# Side-chain swaps in an antibody Fv against a Streptomyces ferredoxin

The target is a ferredoxin from Streptomyces: MSGRPDADRDTSAAAPESGAGTQTWRVRVDATACMGTGICAGVAPGRFRVRDGVSHPTDEFVPPTQQVVDAAESCPLEAISVTHRDTGARIAPEE

The starting Fv, with heavy (HC) and light (LC) chains each numbered sequentially, is: VH: QVQLVQSGAEVKKPGASVKVSCKASGYIFAYDLSHWVRQAPGQGLEWMGYILPFKSKTKYNEKFKGKATMTSDTSASTAYMELSSLRSDDTAVYYCARLDSFSNAFLYWGQGTTVTVSS VL: DIVMTQSPSTLSASVGDRVTITCKASQSIDDYLAWYQQKPGKAPKLLISDASSLDSGVPSRFSGSGSGTEFTLTISSLQPDDFATYFCQQKLDTSYTFGQGTKLEIK

This is the structural model for those sequences.
Amino acid sequence: MSGRPDADRDTSAAAPESGAGTQTWRVRVDATACMGTGICAGVAPGRFRVRDGVSHPTDEFVPPTQQVVDAAESCPLEAISVTHRDTGARIAPEE
Amino acid sequence: QVQLVQSGAEVKKPGASVKVSCKASGYIFAYDLSHWVRQAPGQGLEWMGYILPFKSKTKYNEKFKGKATMTSDTSASTAYMELSSLRSDDTAVYYCARLDSFSNAFLYWGQGTTVTVSS
Amino acid sequence: DIVMTQSPSTLSASVGDRVTITCKASQSIDDYLAWYQQKPGKAPKLLISDASSLDSGVPSRFSGSGSGTEFTLTISSLQPDDFATYFCQQKLDTSYTFGQGTKLEIK
Repeated sequence: MSGRPDADRDTSAAAPESGAGTQTWRVRVDATACMGTGICAGVAPGRFRVRDGVSHPTDEFVPPTQQVVDAAESCPLEAISVTHRDTGARIAPEE
Repeated sequence: QVQLVQSGAEVKKPGASVKVSCKASGYIFAYDLSHWVRQAPGQGLEWMGYILPFKSKTKYNEKFKGKATMTSDTSASTAYMELSSLRSDDTAVYYCARLDSFSNAFLYWGQGTTVTVSS
Repeated sequence: DIVMTQSPSTLSASVGDRVTITCKASQSIDDYLAWYQQKPGKAPKLLISDASSLDSGVPSRFSGSGSGTEFTLTISSLQPDDFATYFCQQKLDTSYTFGQGTKLEIK
């Protein structure tokens, strides 16, 4: 088997699904609720930036990351939501 | 207009504790992080952790867990850091600091509190 | 933790010189880097955020460049007021690691 160019084995030469499999969380900021306080960027640096008075996620899709949960749960206006990419299930903030 | 004013210098003996205060003005204290940064004599700056008064949420640099305890009093707009079981190598200047929301860098610093632990 | 390494540790220069201080990160930090100036007995002062963005009120002779793992702070024409220690800091993650500092001594 070590020499076979199996199509099932060769699908592993295509880009692995690790990108979709590892970036399973979706991060959104509600601009209408955002005050630009910078809490999110302080709690989860590298994951948020404040521009024009509004916080923006650096990437919309992220791997499961505690700092992103912490940012969402630390926001007093609950402007940050974290959901499961595939299901839309709420991850943070908790209800 | 943002100001961070720290408590005065402290001289302590080994085994004692010390509580440093940082009184904030010019922003909504409850909804911003109060960071603590240490500088030992002749050494660089070390981030120690933060407190968010809103939910009393803290994050500690692992090096200072068990040494430092960060608390706050929202009615006084004051952050506190207590150092326990002081040793001579806890001698340092301790700063409180606040990130600027635009740059996400430490734009605002207290004047520093010198803690000297002498035997 | 992301380790930040500055060079040189000490730099001696004359008024009017162009000086460059470097900072190397142990992993890519994109442009998540700040530079601070600290004079004896005083708190650090922010000079540059996001690797190259000059903070308000900082003289234009200061500039920053770099991304990824290597960064520079440049003072284009050294003034007597620039005698200080300079620190870089990564702000990519919550370790908030500082470089060890570069002491700039004016001859």

All structures and outcomes here are computed rather than measured, and real binding may differ.

## 1. LC position 94

The mutant with T to A at LC position 94 shows better predicted binding than the starting design. LC T94 rests against target P45 and Q67 and hydrogen-bonds to Q67. Alanine keeps only the P45 contact, and LC Y32 loses a hydrogen bond to target T58. These losses do not explain the gain, but they suggest that the threonine hydroxyl is dispensable. This mutant becomes the baseline.

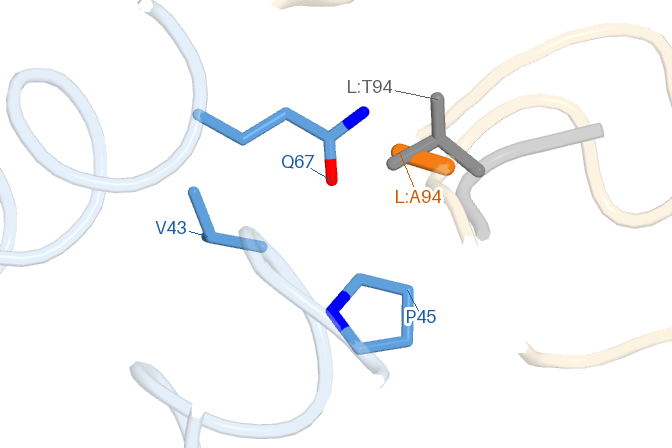
T to A at LC position 94 is shown with target V43, P45 and Q67, with the old side chain gray, the new one orange and the target residues blue. Here and below, any dashes link polar atoms that lie close in one sampled model; the discussion ignores those that don't recur across predictions.

## 2. LC position 93

For D to H at LC position 93, the model expects binding to fall. The aspartate only grazes target P45 and Q67, and histidine grazes P45 alone. Farther away, the LC Y32 hydrogen bond moves from target R49 to T58, and LC D50 gains a salt bridge to target R49, so the cost may be indirect. The baseline keeps LC D93.

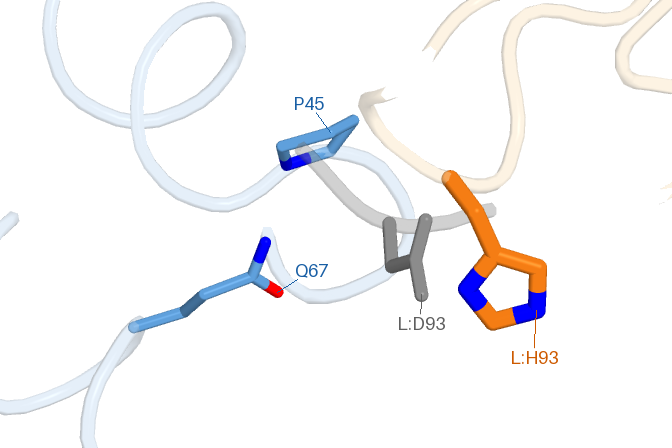
D to H at LC position 93 is shown with target P45 and Q67.

## 3. HC position 104 and LC position 93

The mutant with N to H at HC position 104 and D to S at LC position 93 is predicted to bind far less strongly. In the baseline, HC N104 lies against target A41 and hydrogen-bonds to its backbone, while LC D93 is peripheral. The mutant cannot be placed reliably on the target, so its contacts are unknown and neither swap can be singled out. Both are dropped.

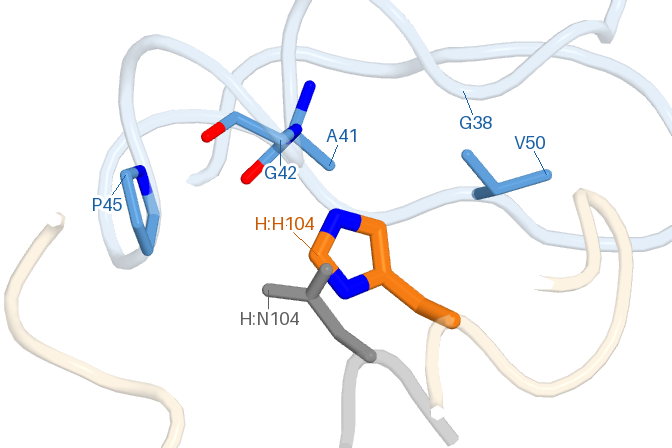
N to H at HC position 104 is shown with target G38, A41, G42, P45 and V50.

## 4. HC position 102

With F to E at HC position 102, the modelled interaction benefits. Phenylalanine at this CDR-H3 position makes no lasting contact with the target. Glutamate lies along target V50 and R51 and hydrogen-bonds to the backbone of D52 and G53. A carboxylate suits the exposed amide groups of a loop, which plausibly outweighs the lost hydrogen bond from HC K55 to the target E73 backbone. The swap joins the baseline.

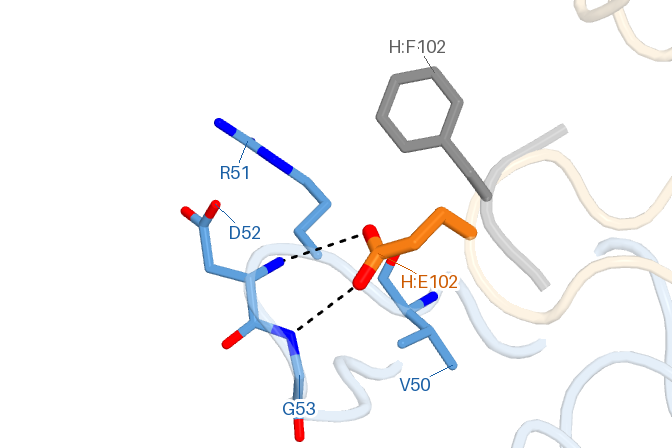
F to E at HC position 102 is shown with target V50, R51, D52 and G53.

## 5. HC position 31

Y to L at HC position 31 leaves predicted affinity about level with the baseline. Both side chains sit against target P76, suggesting that an aliphatic group covers the proline about as well as an aromatic ring does. The baseline keeps HC Y31.

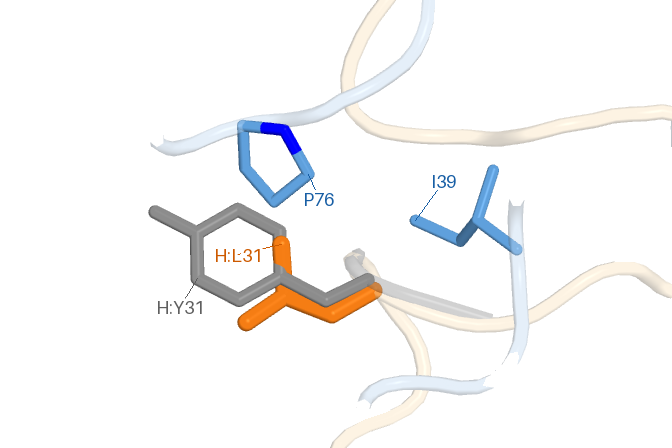
Y to L at HC position 31 is shown with target I39 and P76.

## 6. HC positions 50 and 52

The binder with Y to L at HC position 50 and L to Q at HC position 52 is expected to bind less avidly than the baseline. HC Y50 leans on target V43, whereas leucine only brushes G42. HC Q52 keeps the contacts with target I39 and S74 and adds a hydrogen bond to the S74 backbone. HC L33 also reaches target I39, and HC K55 reaches target S74. Losing the ring or placing a polar amide beside an isoleucine may offset these additions. Neither swap is kept.

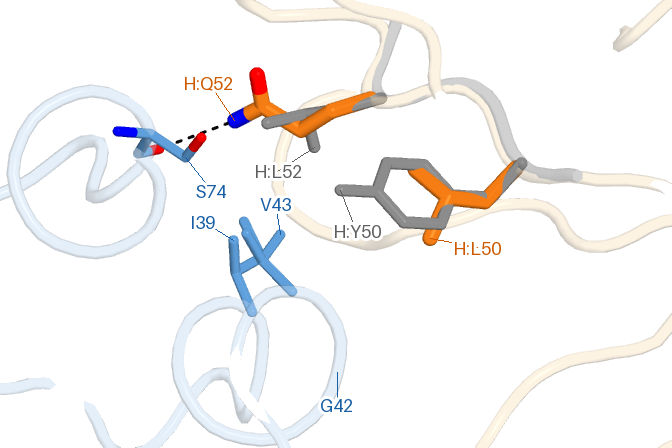
L to Q at HC position 52 and Y to L at HC position 50 are shown with target I39, G42, V43 and S74.

## 7. HC positions 50 and 101

The mutant with Y to D at HC position 50 and S to M at HC position 101 shows much poorer predicted binding. Aspartate gives up the tyrosine's contact with target V43. HC S101 skims target G36, T37, G38 and V50, while methionine settles against V50, and HC K55 regains its bond to the target E73 backbone. A charge near a nonpolar patch and extra bulk in CDR-H3 are both possible costs. The baseline is unchanged.

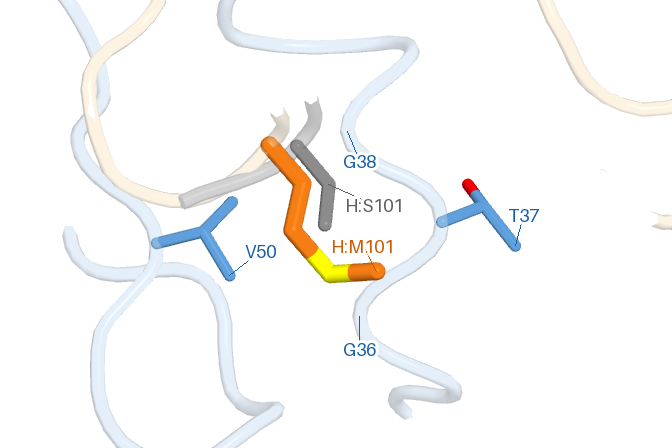
S to M at HC position 101 is shown with target G36, T37, G38 and V50.

## 8. HC position 104

For N to Y at HC position 104, the model expects binding to fall sharply. Tyrosine touches target A41 and V50 but lacks the asparagine's hydrogen bond to the A41 backbone. HC E102 also loses its packing against target V50 and R51, as does HC Y50 against target V43. The ring therefore appears to remove a polar anchor and disturb other contacts. HC N104 stays.

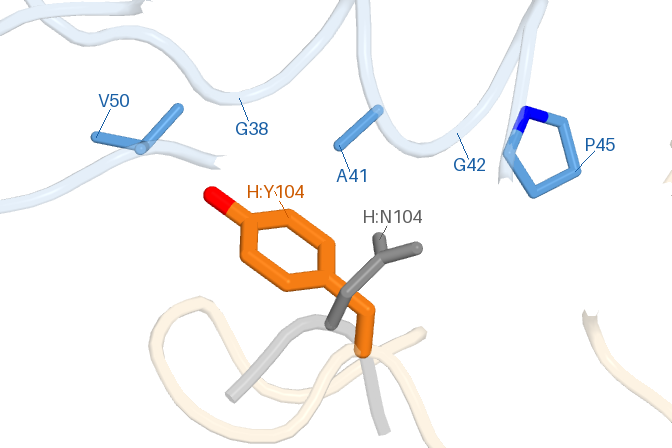
N to Y at HC position 104 is shown with target G38, A41, G42, P45 and V50.

## 9. HC position 32 and LC position 96

The mutant with D to H at HC position 32 and Y to R at LC position 96 is predicted to bind far more strongly. HC D32 has no stable target contact, whereas histidine meets target T37 and hydrogen-bonds to its backbone. LC Y96 bonds to the target G42 backbone and rests on P45, whereas arginine only skirts A41, G42 and P45.

Elsewhere, HC F54 gains contact with target S74, HC S101 bonds to the target G36 backbone, and HC Y50 leaves target V43. A closer fit to the target loop at G36 and T37 could account for the gain, although neither swap is tested alone. Both enter the baseline.

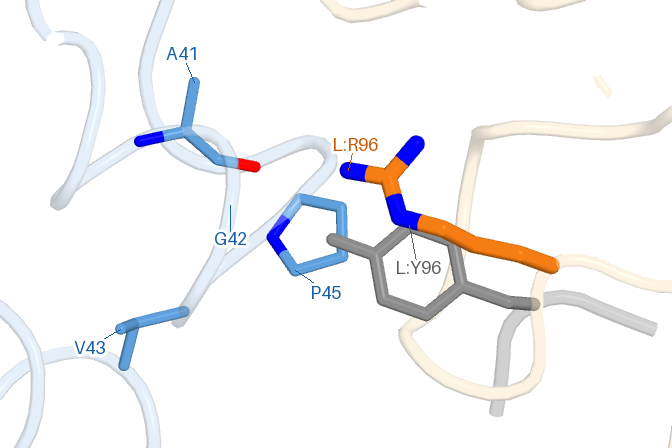
Y to R at LC position 96 is shown with target A41, G42, V43 and P45.

## 10. HC position 101 and LC position 91

With S to T at HC position 101 and K to M at LC position 91, the modelled interaction suffers. Threonine presses against target T37 and G38 but loses the serine's bond to the G36 backbone. Both residues at LC position 91 make only glancing contact near target P45. The lost bond may matter more than those gained from HC K55 to target E73 and from LC R96 to target G42, though removing the lysine charge could also contribute. Both swaps are dropped.

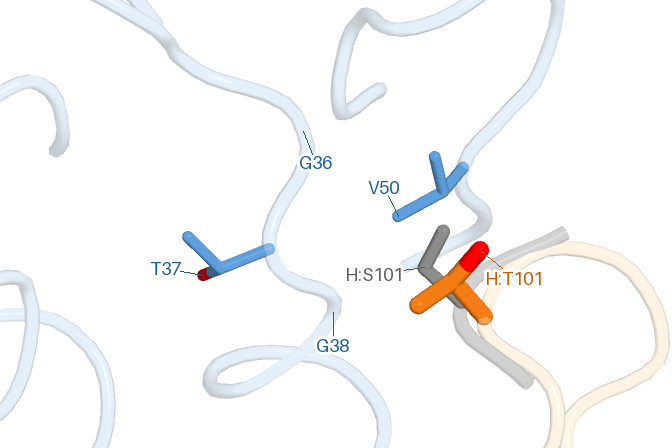
S to T at HC position 101 is shown with target G36, T37, G38 and V50.

## 11. HC position 104

N to R at HC position 104 gives a large loss in predicted affinity. Arginine still touches target A41 but loses the backbone hydrogen bond and brings its positive charge close to target R49. Target R51 also loses its backbone hydrogen bond with HC E102 and its salt bridge with LC D50. Bulk and repulsion likely outweigh new contacts from HC S101 to target V50 and from LC R96 to target G42. The baseline stands.

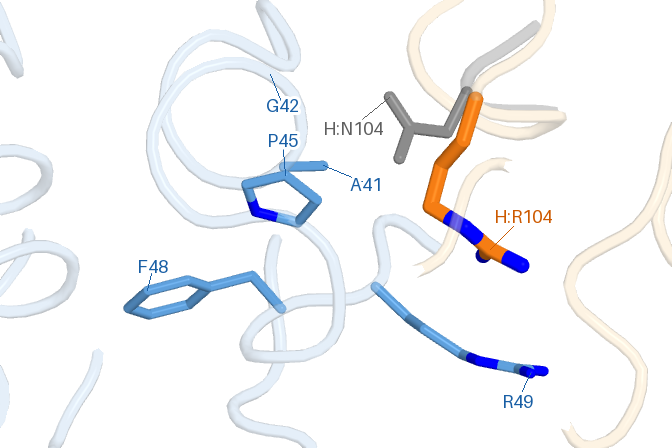
N to R at HC position 104 is shown with target A41, G42, P45, F48 and R49.

## 12. HC position 57 and LC position 50

The binder with K to H at HC position 57 and D to A at LC position 50 is expected to bind less avidly than the baseline. The salt bridges from HC K57 to target D70 and from LC D50 to target R51 disappear. Histidine only brushes target V43 and S74, and alanine finds no stable partner. Weaker charge pairing is a plausible cause, despite new bonds from HC K55 and LC R96 to the target backbone. Neither swap is kept.

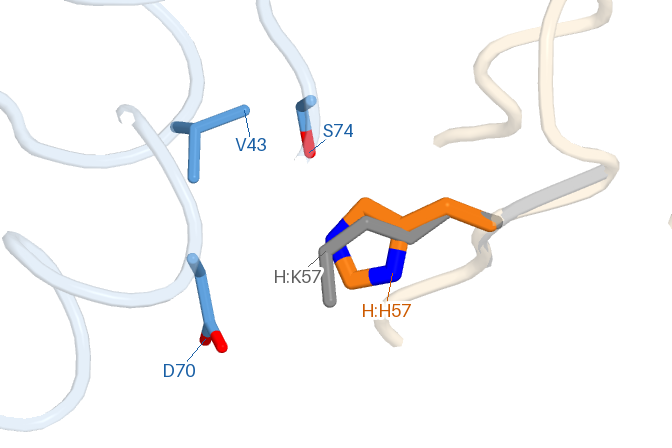
K to H at HC position 57 is shown with target V43, D70 and S74.

## 13. HC position 104

On the current baseline, the mutant with N to Y at HC position 104 shows much poorer predicted binding. Tyrosine now lies against target A41 and R49, again without the A41 backbone bond. LC Y32 loses its hydrogen bond to target R49, LC D50 switches from target R51 to R49, and LC R96 gains a bond to target G42. As in mutant 8, the site seems ill suited to a large ring, and the swap is dropped.

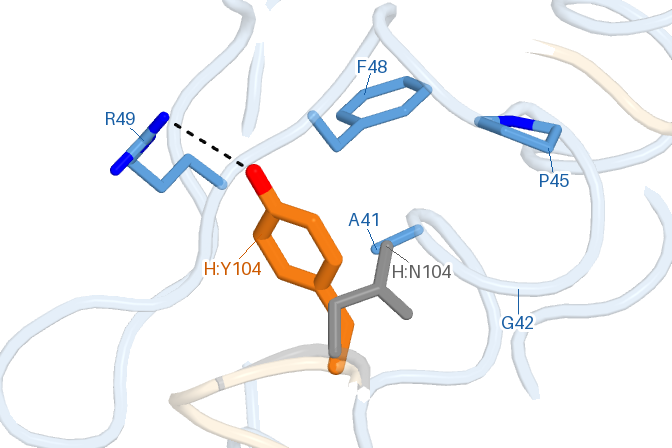
N to Y at HC position 104 is shown with target A41, G42, P45, F48 and R49.

## 14. HC position 31

For Y to E at HC position 31, the model expects binding to fall. Tyrosine covers target P76, while glutamate contacts T37 instead, and HC S101 gains a bond to the target T37 backbone. Since leucine preserves both the proline contact and predicted binding in mutant 5, this position appears to need nonpolar surface against target P76. HC Y31 stays.

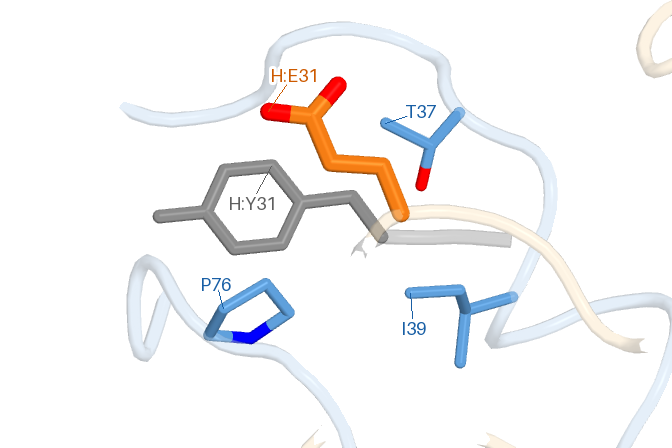
Y to E at HC position 31 is shown with target T37, I39 and P76.

## 15. HC position 57

The mutant with K to S at HC position 57 is predicted to bind about as strongly as the baseline. Serine loses the packing and salt bridge with target D70, HC F54 leaves target S74, and HC K55 gains a bond to the target E73 backbone. The D70 bridge thus seems dispensable, which suggests that the loss in mutant 12 comes from removing LC D50 or from histidine itself. The baseline keeps HC K57.

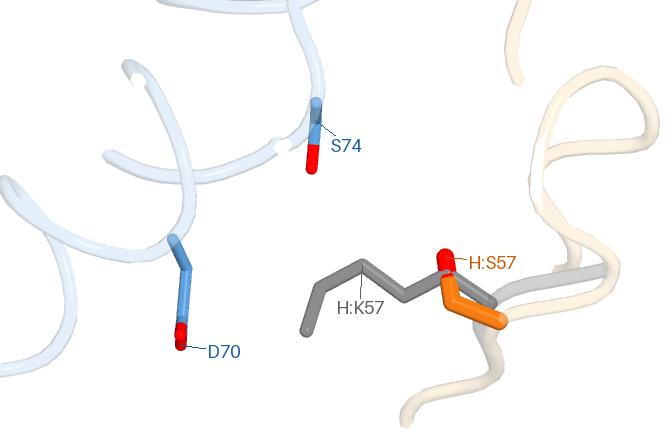
K to S at HC position 57 is shown with target D70 and S74.

## 16. LC position 32

With Y to H at LC position 32, the modelled interaction suffers. Tyrosine lies across target G46 and R49 and hydrogen-bonds to R49, whereas histidine makes only faint contact with either. The smaller ring probably lacks the reach to replace the tyrosine and its hydroxyl. The swap is dropped.

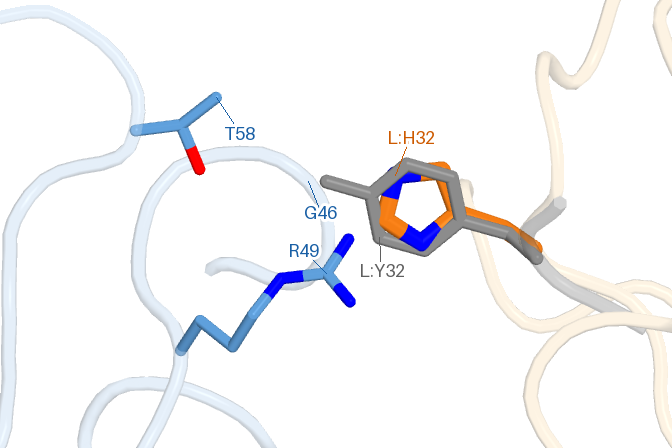
Y to H at LC position 32 is shown with target G46, R49 and T58.

## The best design and what the target favors

Mutant 9 ranks highest, with far better predicted binding than the start. It carries D to H at HC position 32, F to E at HC position 102, T to A at LC position 94 and Y to R at LC position 96.

Its sequence is: VH: QVQLVQSGAEVKKPGASVKVSCKASGYIFAYHLSHWVRQAPGQGLEWMGYILPFKSKTKYNEKFKGKATMTSDTSASTAYMELSSLRSDDTAVYYCARLDSESNAFLYWGQGTTVTVSS VL: DIVMTQSPSTLSASVGDRVTITCKASQSIDDYLAWYQQKPGKAPKLLISDASSLDSGVPSRFSGSGSGTEFTLTISSLQPDDFATYFCQQKLDASRTFGQGTKLEIK

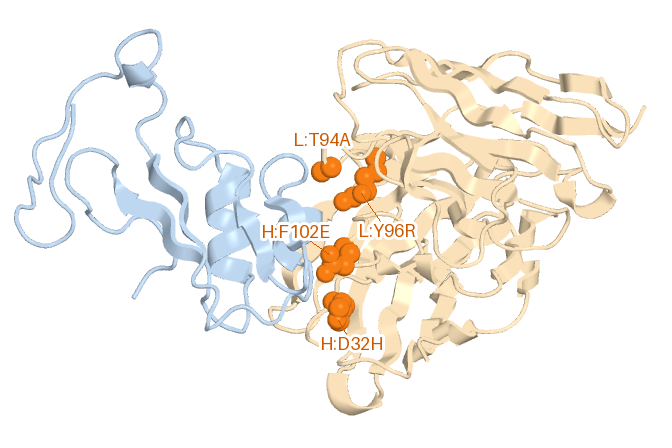
The whole final complex is shown with the target pale blue, the binder pale orange and the side chains that differ from the start as orange spheres.

The predictions favor CDR-H3 side chains that hydrogen-bond to the target's backbone. The clearest cases are a compact asparagine at HC position 104, facing target A41, and glutamate at HC position 102, facing target D52 and G53. HC S101 and, in CDR-H1, HC H32 extend this pattern to target G36 and T37, but their support comes from paired swaps, and HC H32 is favored only as tested with LC R96.

Around these bonds, the predictions favor tyrosine or leucine at HC position 31 over target P76, and alanine at LC position 94 beside target P45. Paired swaps also argue for retaining HC Y50 and L52. The target's basic R49 and R51 are met by LC Y32 and the acidic LC D31 and D50, although LC D31 is untested and LC D50 is never changed alone. The salt bridge from HC K57 to target D70 appears optional.

The predictions weigh most heavily against bulky or positively charged residues at HC position 104, and against aspartate at HC position 50 combined with methionine at HC position 101. They also disfavor glutamate at HC position 31 and histidine at LC position 32 or 93.